# Fitting a nanobody to a helix, a loop and a strand

A site that mixes exposed backbone, charged side chains and small nonpolar patches poses a chemical problem: a binder must cover the greasy surface while finding a new partner for each polar group it strips of water. The target here, a stress responsive protein from Betaproteobacteria, offered such a site. All structures and binding outcomes below came from computation, and none was measured.

Target sequence: MIKHIVFFKFLDHAEGADKAANLAKAKQMLDACVDLVPGMTLMEIALAQPGFDCTYDLVVNSAFENAAALDAYQNHPVHVAAKQFLGKVKQERQCMDYTA

Starting nanobody: QVQLQESGGGLVQPGGSLRLSCAASGFTFSKSIMYWVRQAPEKGLEWVSTIFPDGDLTFYKDSVKGRFTVSRDNAKNTLYLQMNSLKPEDAAQYYCAKSRGSISFLTTRYEPGWYRGQGTQVTVSS

Predicted complex (target, then binder):
């Protein structure tokens, strides 16, 4: 099983919109990625919530049966569209993949 | 209870057209991302198309792009797939589908599998 965990911090303004608007759009695009490919075993997406200790704005916590499933997910048109938008609005991306 | 019912399948010659329909109930269709998936004999489920709640954003598997058009009528709780220029490799049981995940504004947690109906058969033969 491969874990794929990604944190994003967003720019205050990008793509003609503020951070809150861009987070909402990114969340919606990532929501379309749930159960997108065979072998996805976990997909959890969360925005930072008031009252919690959050140094990042958005987290994707995902898991895949094997490397082929992860690769199919990363190349899927729905995910590619989300990645392209995230690339325009992110300030920072941190990623950790590991076997569990 | 989520209910999805596909219709509109049939037998068509290569190059022909079919329009699939999916009647949806038991959830807020107008706020849901919807999918078409298909299954050929002895194969797994294959993603075909995705449509966002407003119908403003659509996605297609590369092999059907330009031939298939997904659409929705939120007033009628109905999802459609217009299939043109059909090929033998398109023959499959077609399902409209919805994610089983818990989706809210702040958090999303996925559950494995699709909500889907019984499907509708598309057969392409000379």
């Amino acid at each position: 099983m491969i874990k794929h965990i990604v944190f994003f911090k967003f720019l205050d303004h990008a793509e003609g919109a503020d951070k809150a608007a861009n987070l909402a759009k990114a969340k919606q695009m990532l929501d379309a990625c749930v159960d997108l490919v065979p072998g996805m075993t976990l997909m959890e997406i969360a925005l930072a919530q008031p009252g919690f200790d959050c140094t990042y704005d958005l987290v994707v916590n995902s898991a895949f049966e094997n490397a082929a499933a992860l690769d199919a997910y990363q190349n899927h048109p729905v995910h590619v569209a989300a990645k392209q938008f995230l690339g325009k609005v992110k300030q920072e991306r941190q990623c950790m993949d590991y076997t569990a | 209870q989520v209910q999805l019912q596909e219709s509109g399948g049939g037998l068509v010659q290569p190059g022909g057209s079919l329009r699939l329909s999916c009647a949806a109930s038991g959830f807020t269709f107008s706020k849901s991302i919807m999918y078409w998936v298909r299954q050929a004999p002895e194969k797994g489920l294959e993603w075909v198309s995705t449509i966002f709640p407003d119908g403003d954003l659509t996605f297609y598997k590369d092999s059907v792009k330009g031939r298939f058009t997904v659409s929705r009528d939120n007033a009628k709780n109905t999802l459609y797939l217009q299939m043109n220029s059909l090929k033998p490799e398109d023959a499959a049981q077609y399902y409209c589908a919805k994610s089983r995940g818990s989706i809210s504004f702040l958090t999303t947690r996925y559950e494995p599998g699709w909500y889907r109906g019984q499907g509708t058969q598309v057969t392409v033969s000379s």

Each trial made replacements in the running best, initially the starting nanobody, and was compared with it. Residues belong to the nanobody unless marked as the target's, and CDR1, CDR2 and CDR3 are its binding loops.

## The target helices and the neighboring strand

In trial 1, F52Y+T108G was expected to reduce affinity greatly. F52 in CDR2 had rested against target Q28, M29 and A32, while T108 in CDR3 had hydrogen bonded to target K27 and D31. Glycine has no hydroxyl to make those bonds, and tyrosine brings one to a partly nonpolar patch. Either could have been costly, but the variant could not be placed reliably.

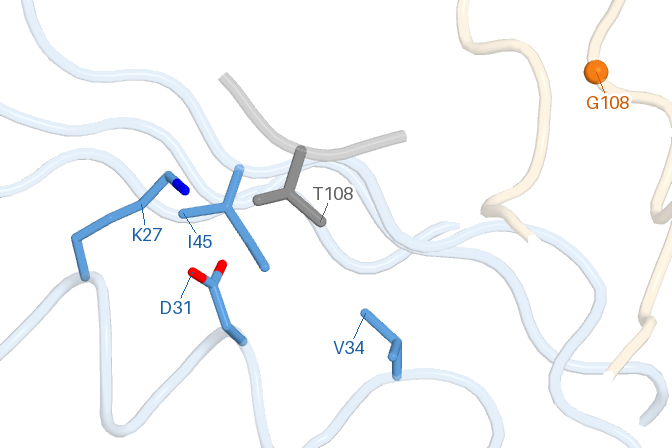
T108G laid onto the earlier pose, with the old side chain gray, the new residue orange and target K27, D31, V34 and I45 blue. In every panel, a dashed line is a polar contact in that particular model; some don't hold up in repeat predictions, and the text doesn't count them.

Trial 2, F52L+F59Y, was computed to be unfavorable. Both CDR2 rings had covered helical surface, with F59 lying on target P77, V78 and A81. Leucine offers less flat surface than phenylalanine, and a tyrosine hydroxyl may have lacked a partner there, although the new contacts were uncertain.

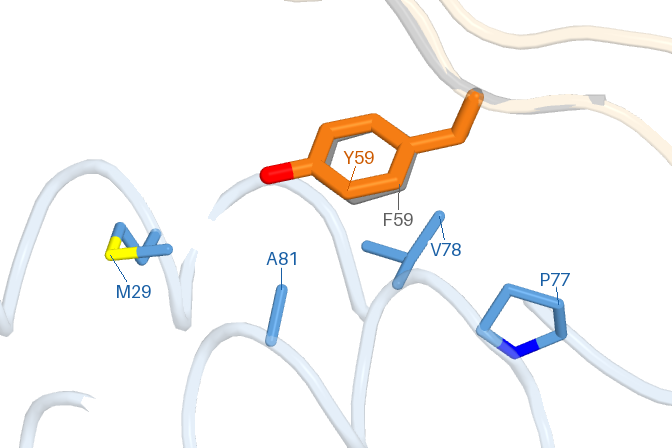
F59Y laid onto the earlier pose beside target M29, P77, V78 and A81.

F59Y+S104T, in trial 3, gave a large predicted loss. S104 in CDR3 had bonded to target K27 through its backbone, which threonine retains, so any harm there might have come from a branched side chain altering the loop. No dependable pose emerged, and F59Y was equally suspect.

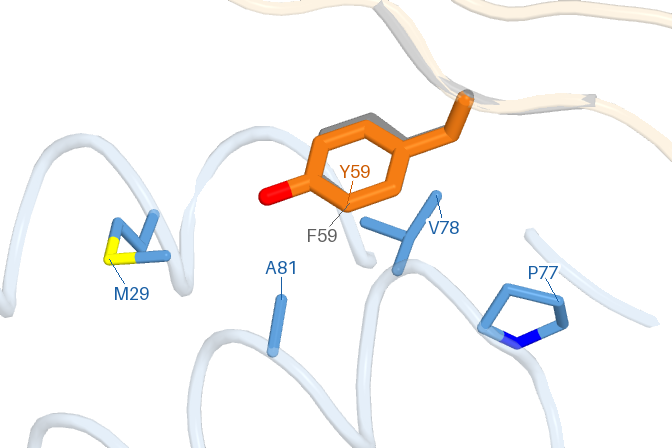
F59Y overlaid on the earlier pose near target M29, P77, V78 and A81.

In trial 4, Y35T+R109Y was predicted to be very harmful. Y35 in CDR1 had hydrogen bonded to the backbone of target A32, and R109 in CDR3 had formed a salt bridge with target E44. The new arrangement was unresolved, but threonine was probably too short for the first role, and tyrosine lacked the charge for the second.

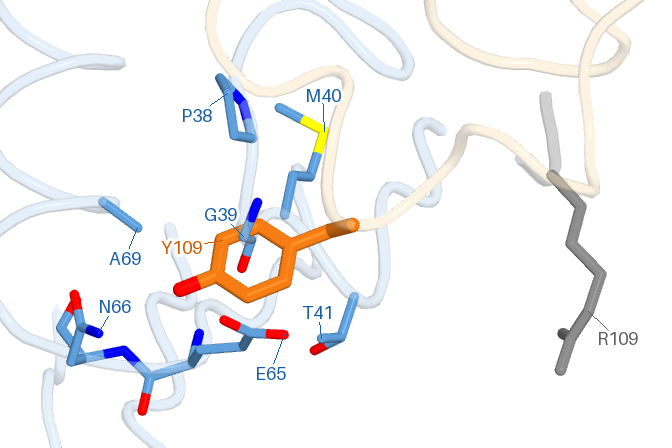
R109Y laid onto the earlier pose, with target P38, G39, M40, T41, E65, N66 and A69.

Trial 5, F59Y+L106T, was expected to hurt badly. L106 in CDR3 had paired its backbone with target L47 and leaned on target L47 and Q49, a surface that the smaller, more polar threonine might cover poorly. Every variant carrying F59Y, including this one, lacked a trustworthy pose, though none tested it alone.

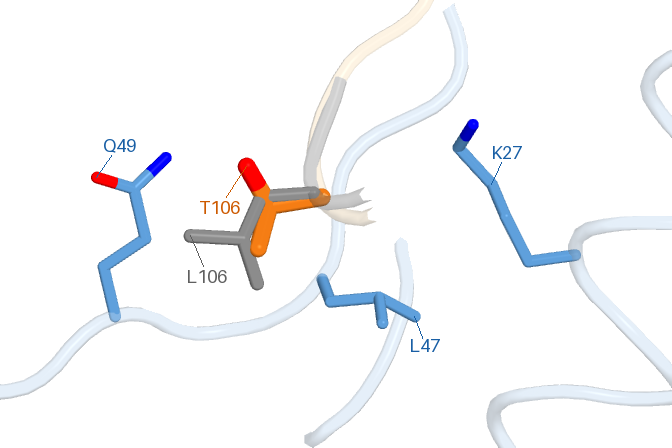
L106T beside target K27, L47 and Q49.

## Around the target's aspartates

For Y35F+G113Q, in trial 6, the predicted loss was large. Phenylalanine removed the hydroxyl that had reached target A32. G113 in CDR3 had made a backbone hydrogen bond to target D35, and glutamine may have crowded or reshaped that stretch. The model was too uncertain to distinguish these explanations.

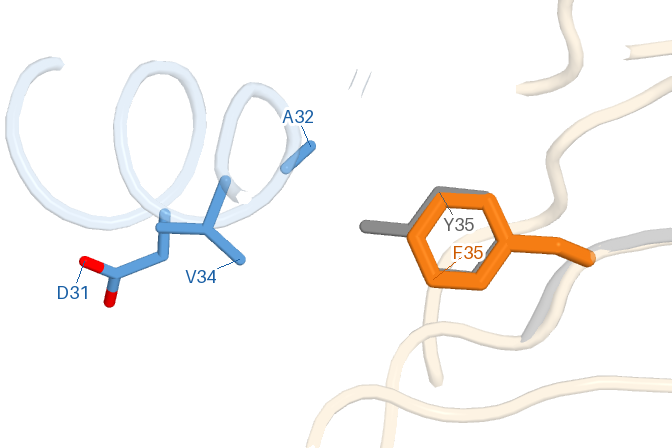
Y35F laid onto the earlier pose near target D31, A32 and V34.

In trial 7, P53H+T108M was computed to be highly unfavorable. P53 in CDR2 had only grazed target Q28, whereas T108 had fitted against target D31 and I45. Methionine is longer and cannot reproduce threonine's hydroxyl bonds, and losing proline may have loosened CDR2. Neither new side chain could be located with confidence.

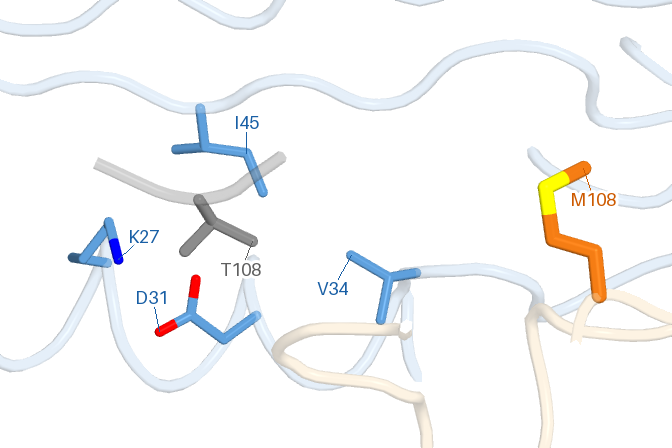
T108M overlaid on the earlier pose among target K27, D31, V34 and I45.

Trial 8, F105G+Y110G, was expected to reduce affinity sharply. Within CDR3, F105 had contacted only target A24. Y110 had nestled among target V34, D35 and M40 through M43, hydrogen bonding to target D35 and the backbones of target M40 and M43. Emptying that broad site seemed the likelier cause, though no reliable pose confirmed it.

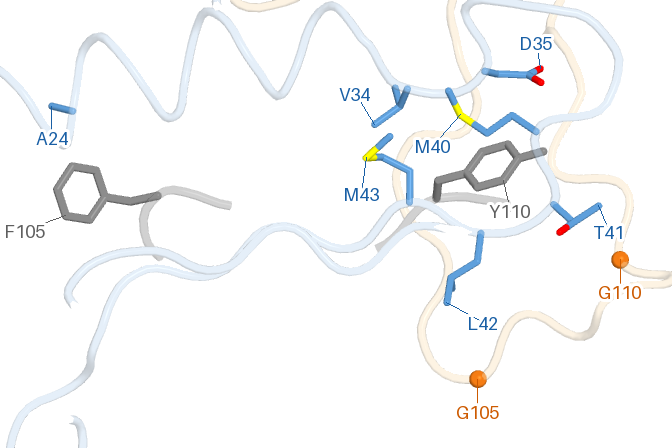
F105G+Y110G laid onto the earlier pose, with target A24, V34, D35 and M40 through M43.

I103Y+T108E, in trial 9, was predicted to be severely harmful. I103 in CDR3 and T108 had both lain against target D31. The variant's placement was doubtful, but in the old arrangement glutamate would have brought a negative charge near that aspartate, with tyrosine adding bulk alongside.

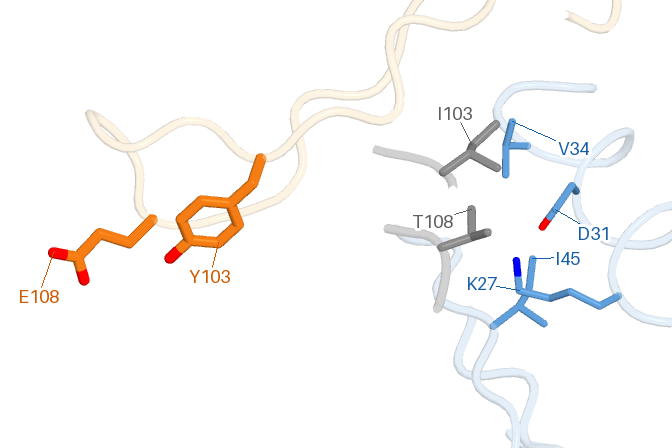
I103Y+T108E laid onto the earlier pose near target K27, D31, V34 and I45.

In trial 10, Y35L+Y110W was expected to hurt. Both replacements kept hydrophobic surface but gave up hydroxyls suited to target D35 and the nearby backbone. Tryptophan may also have fitted the tyrosine's site awkwardly, although its contacts could not be established. The starting nanobody remained the running best.

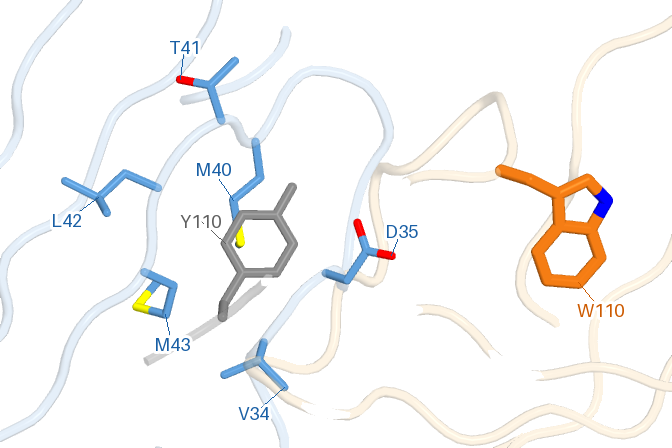
Y110W overlaid on the earlier pose, with target V34, D35 and M40 through M43.

## CDR3 and the rim of the site

Trial 11, F105G+W114H, was expected to enhance affinity greatly. G105 gave up the contact with target A24 and merely brushed target K27 and L47. Farther along CDR3, W114 had simply rested on target D35, whereas H114 hydrogen bonded to it. Y35 also switched its bond from target A32 to target D35. Y110 lost its bond to the backbone of target M40, and P112 took over its contact with target T41.

Better polar partners for the aspartate plausibly helped, and glycine may have eased the loop's shape, but neither replacement was isolated. The dispensable F105 ring also pointed to Y110G as the main problem in trial 8. Both replacements were carried forward in the new running best.

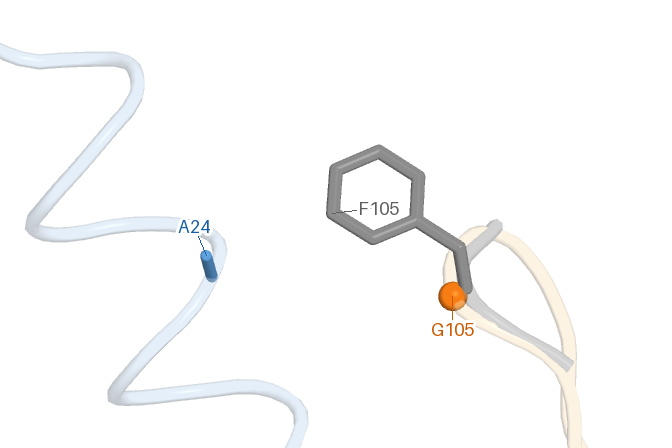
F105G beside target A24.

In trial 12, F59M+P112N was computed to be strongly unfavorable. N112 kept proline's contact with target T41 and added a backbone hydrogen bond to it. However, M59 held target V78 while losing target A81, framework W47 left target H76 and P77, and I33 in CDR1 left target A32. The lost helical packing apparently outweighed the added bond.

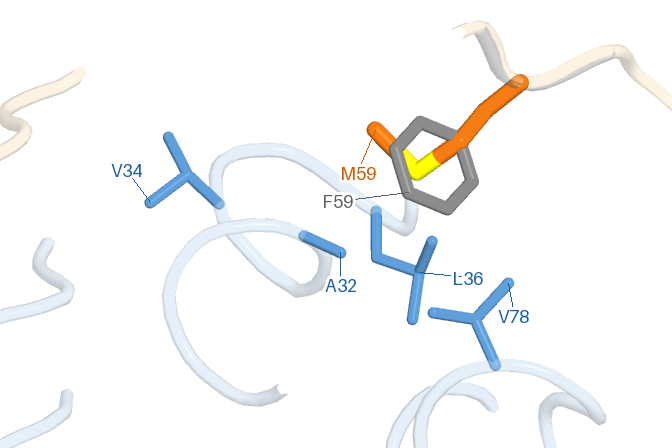
F59M, with the old binder laid onto the new pose, near target A32, V34, L36 and V78.

S104Y+G105D, in trial 13, brought a large predicted loss. Both positions had lain by target K27, so aspartate might have seemed a natural partner. A bulky ring and the loss of glycine's flexibility could instead have disturbed the backbone bond to that lysine, but there was no convincing pose to inspect.

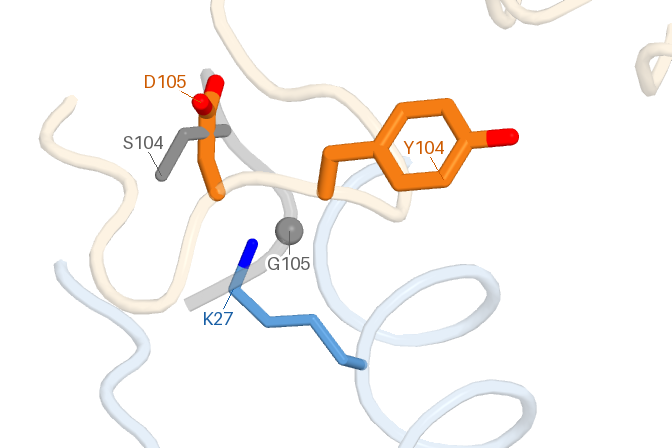
S104Y+G105D beside target K27.

Trial 14, L106G+Y110R, was predicted to be very harmful. R110 kept much of tyrosine's packing and formed a salt bridge with target D35, yet Y35 lost its bond to that aspartate. G106 gave up the pairing with target L47 and bonded to target K27, while S104 lost its own bond there and I103 left target D31. The salt bridge seemingly could not offset this rearrangement.

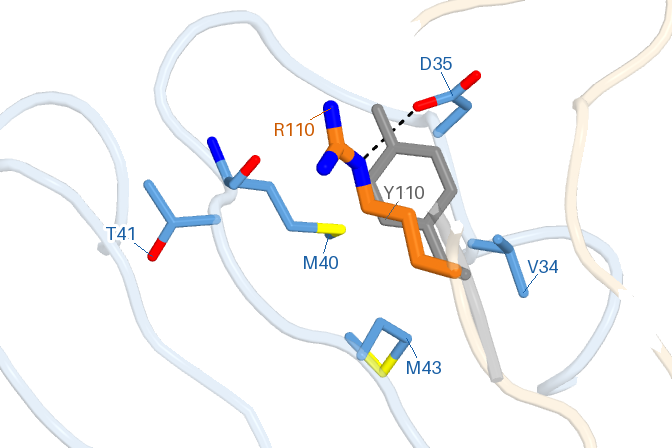
Y110R among target V34, D35, M40, T41 and M43.

## The helical face under CDR1 and CDR2

In trial 15, F52V+S104G was expected to hurt considerably. Where phenylalanine had covered target Q28, M29 and A32, valine scarcely reached target Q28, and G104 made no lasting contact. The pose shifted, bringing F59 onto target M29 but breaking the bonds from Y35 to target D35 and from L106 to target L47. The original residues may have helped hold the nanobody in register.

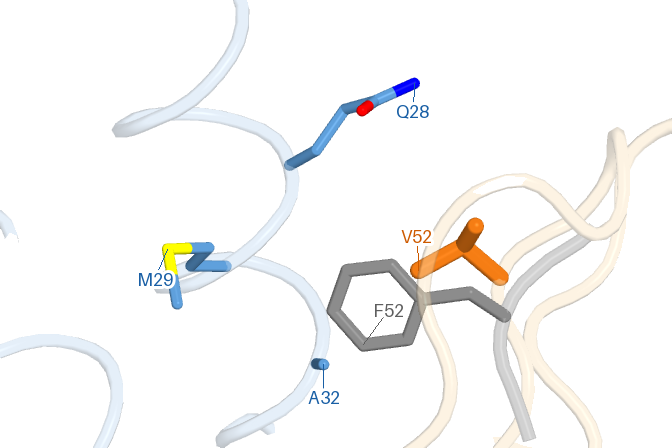
F52V facing target Q28, M29 and A32.

T50L+G101S, in trial 16, was computed to be favorable. T50 in CDR2 had only skimmed target V78, whereas L50 settled against target A32. In CDR3, S101 lightly touched target V34, where glycine had made no steady contact. F59 regained target P77, and P112 lost target T41. Leucine plausibly filled a nonpolar gap, though serine may have contributed. This variant became the running best.

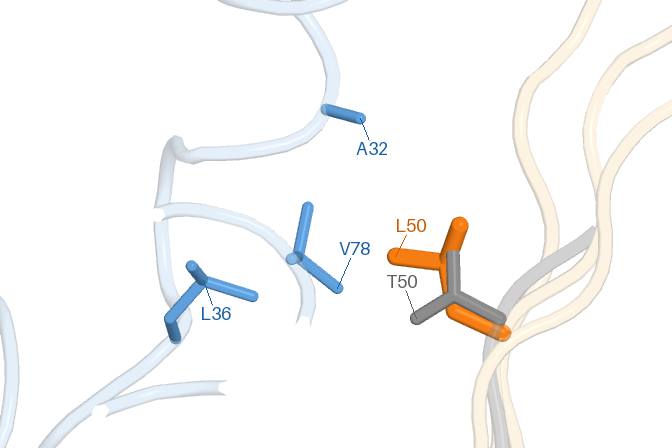
T50L near target A32, L36 and V78.

In trial 17, I33W+P53T was expected to reduce affinity substantially. W33 lay on target D31 and A32 as isoleucine had, and T53, like proline, hardly met target Q28. I103 lost its contact with target D31, perhaps through crowding, but the contacts did not explain so large an effect.

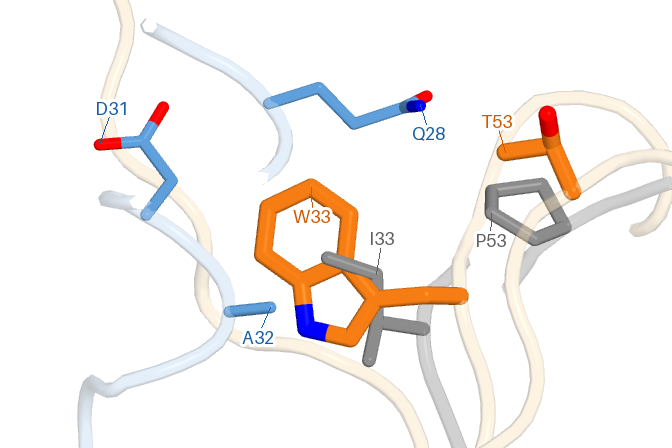
I33W+P53T beside target Q28, D31 and A32.

## The whole interface

The best design overall carried T50L+G101S+F105G+W114H, a large predicted gain over the start.

Final nanobody: QVQLQESGGGLVQPGGSLRLSCAASGFTFSKSIMYWVRQAPEKGLEWVSLIFPDGDLTFYKDSVKGRFTVSRDNAKNTLYLQMNSLKPEDAAQYYCAKSRSSISGLTTRYEPGHYRGQGTQVTVSS

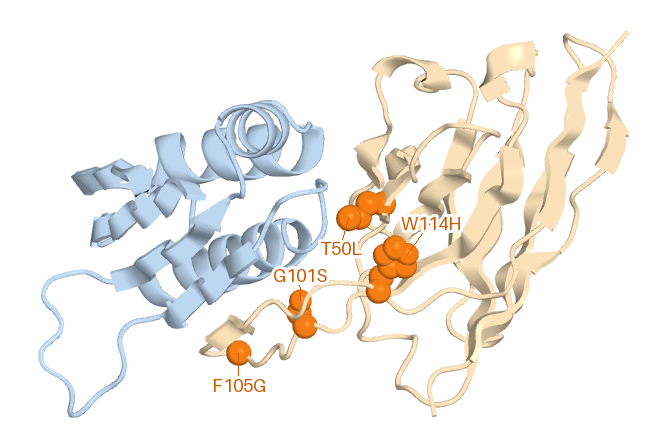
The final complex, with the target pale blue, the binder pale orange and side chains that differ from the start as orange spheres.

The predictions favored a CDR3 that followed the target's strand, with the backbones of L106, T108 and Y110 paired to target L47, I45 and M43. The preferred design kept a small hydroxyl-bearing side chain at 108 for target K27 and D31, a positive charge at 109 for target E44, and tyrosine at 110. It surrounded target D35 with hydrogen bonding side chains, Y35, Y110 and H114, and needed no ring at 105.

On the helices, the predictions favored nonpolar cover from I33, W47, L50, F52 and F59. They disfavored variants that shrank the rings at 52 and 59 or added hydroxyls to them, replaced Y35, S104, T108 or Y110, shortened L106, or added bulk at 33 or 103. Because replacements came in pairs, these preferences remained inferences, firmest where several different replacements at one position agreed.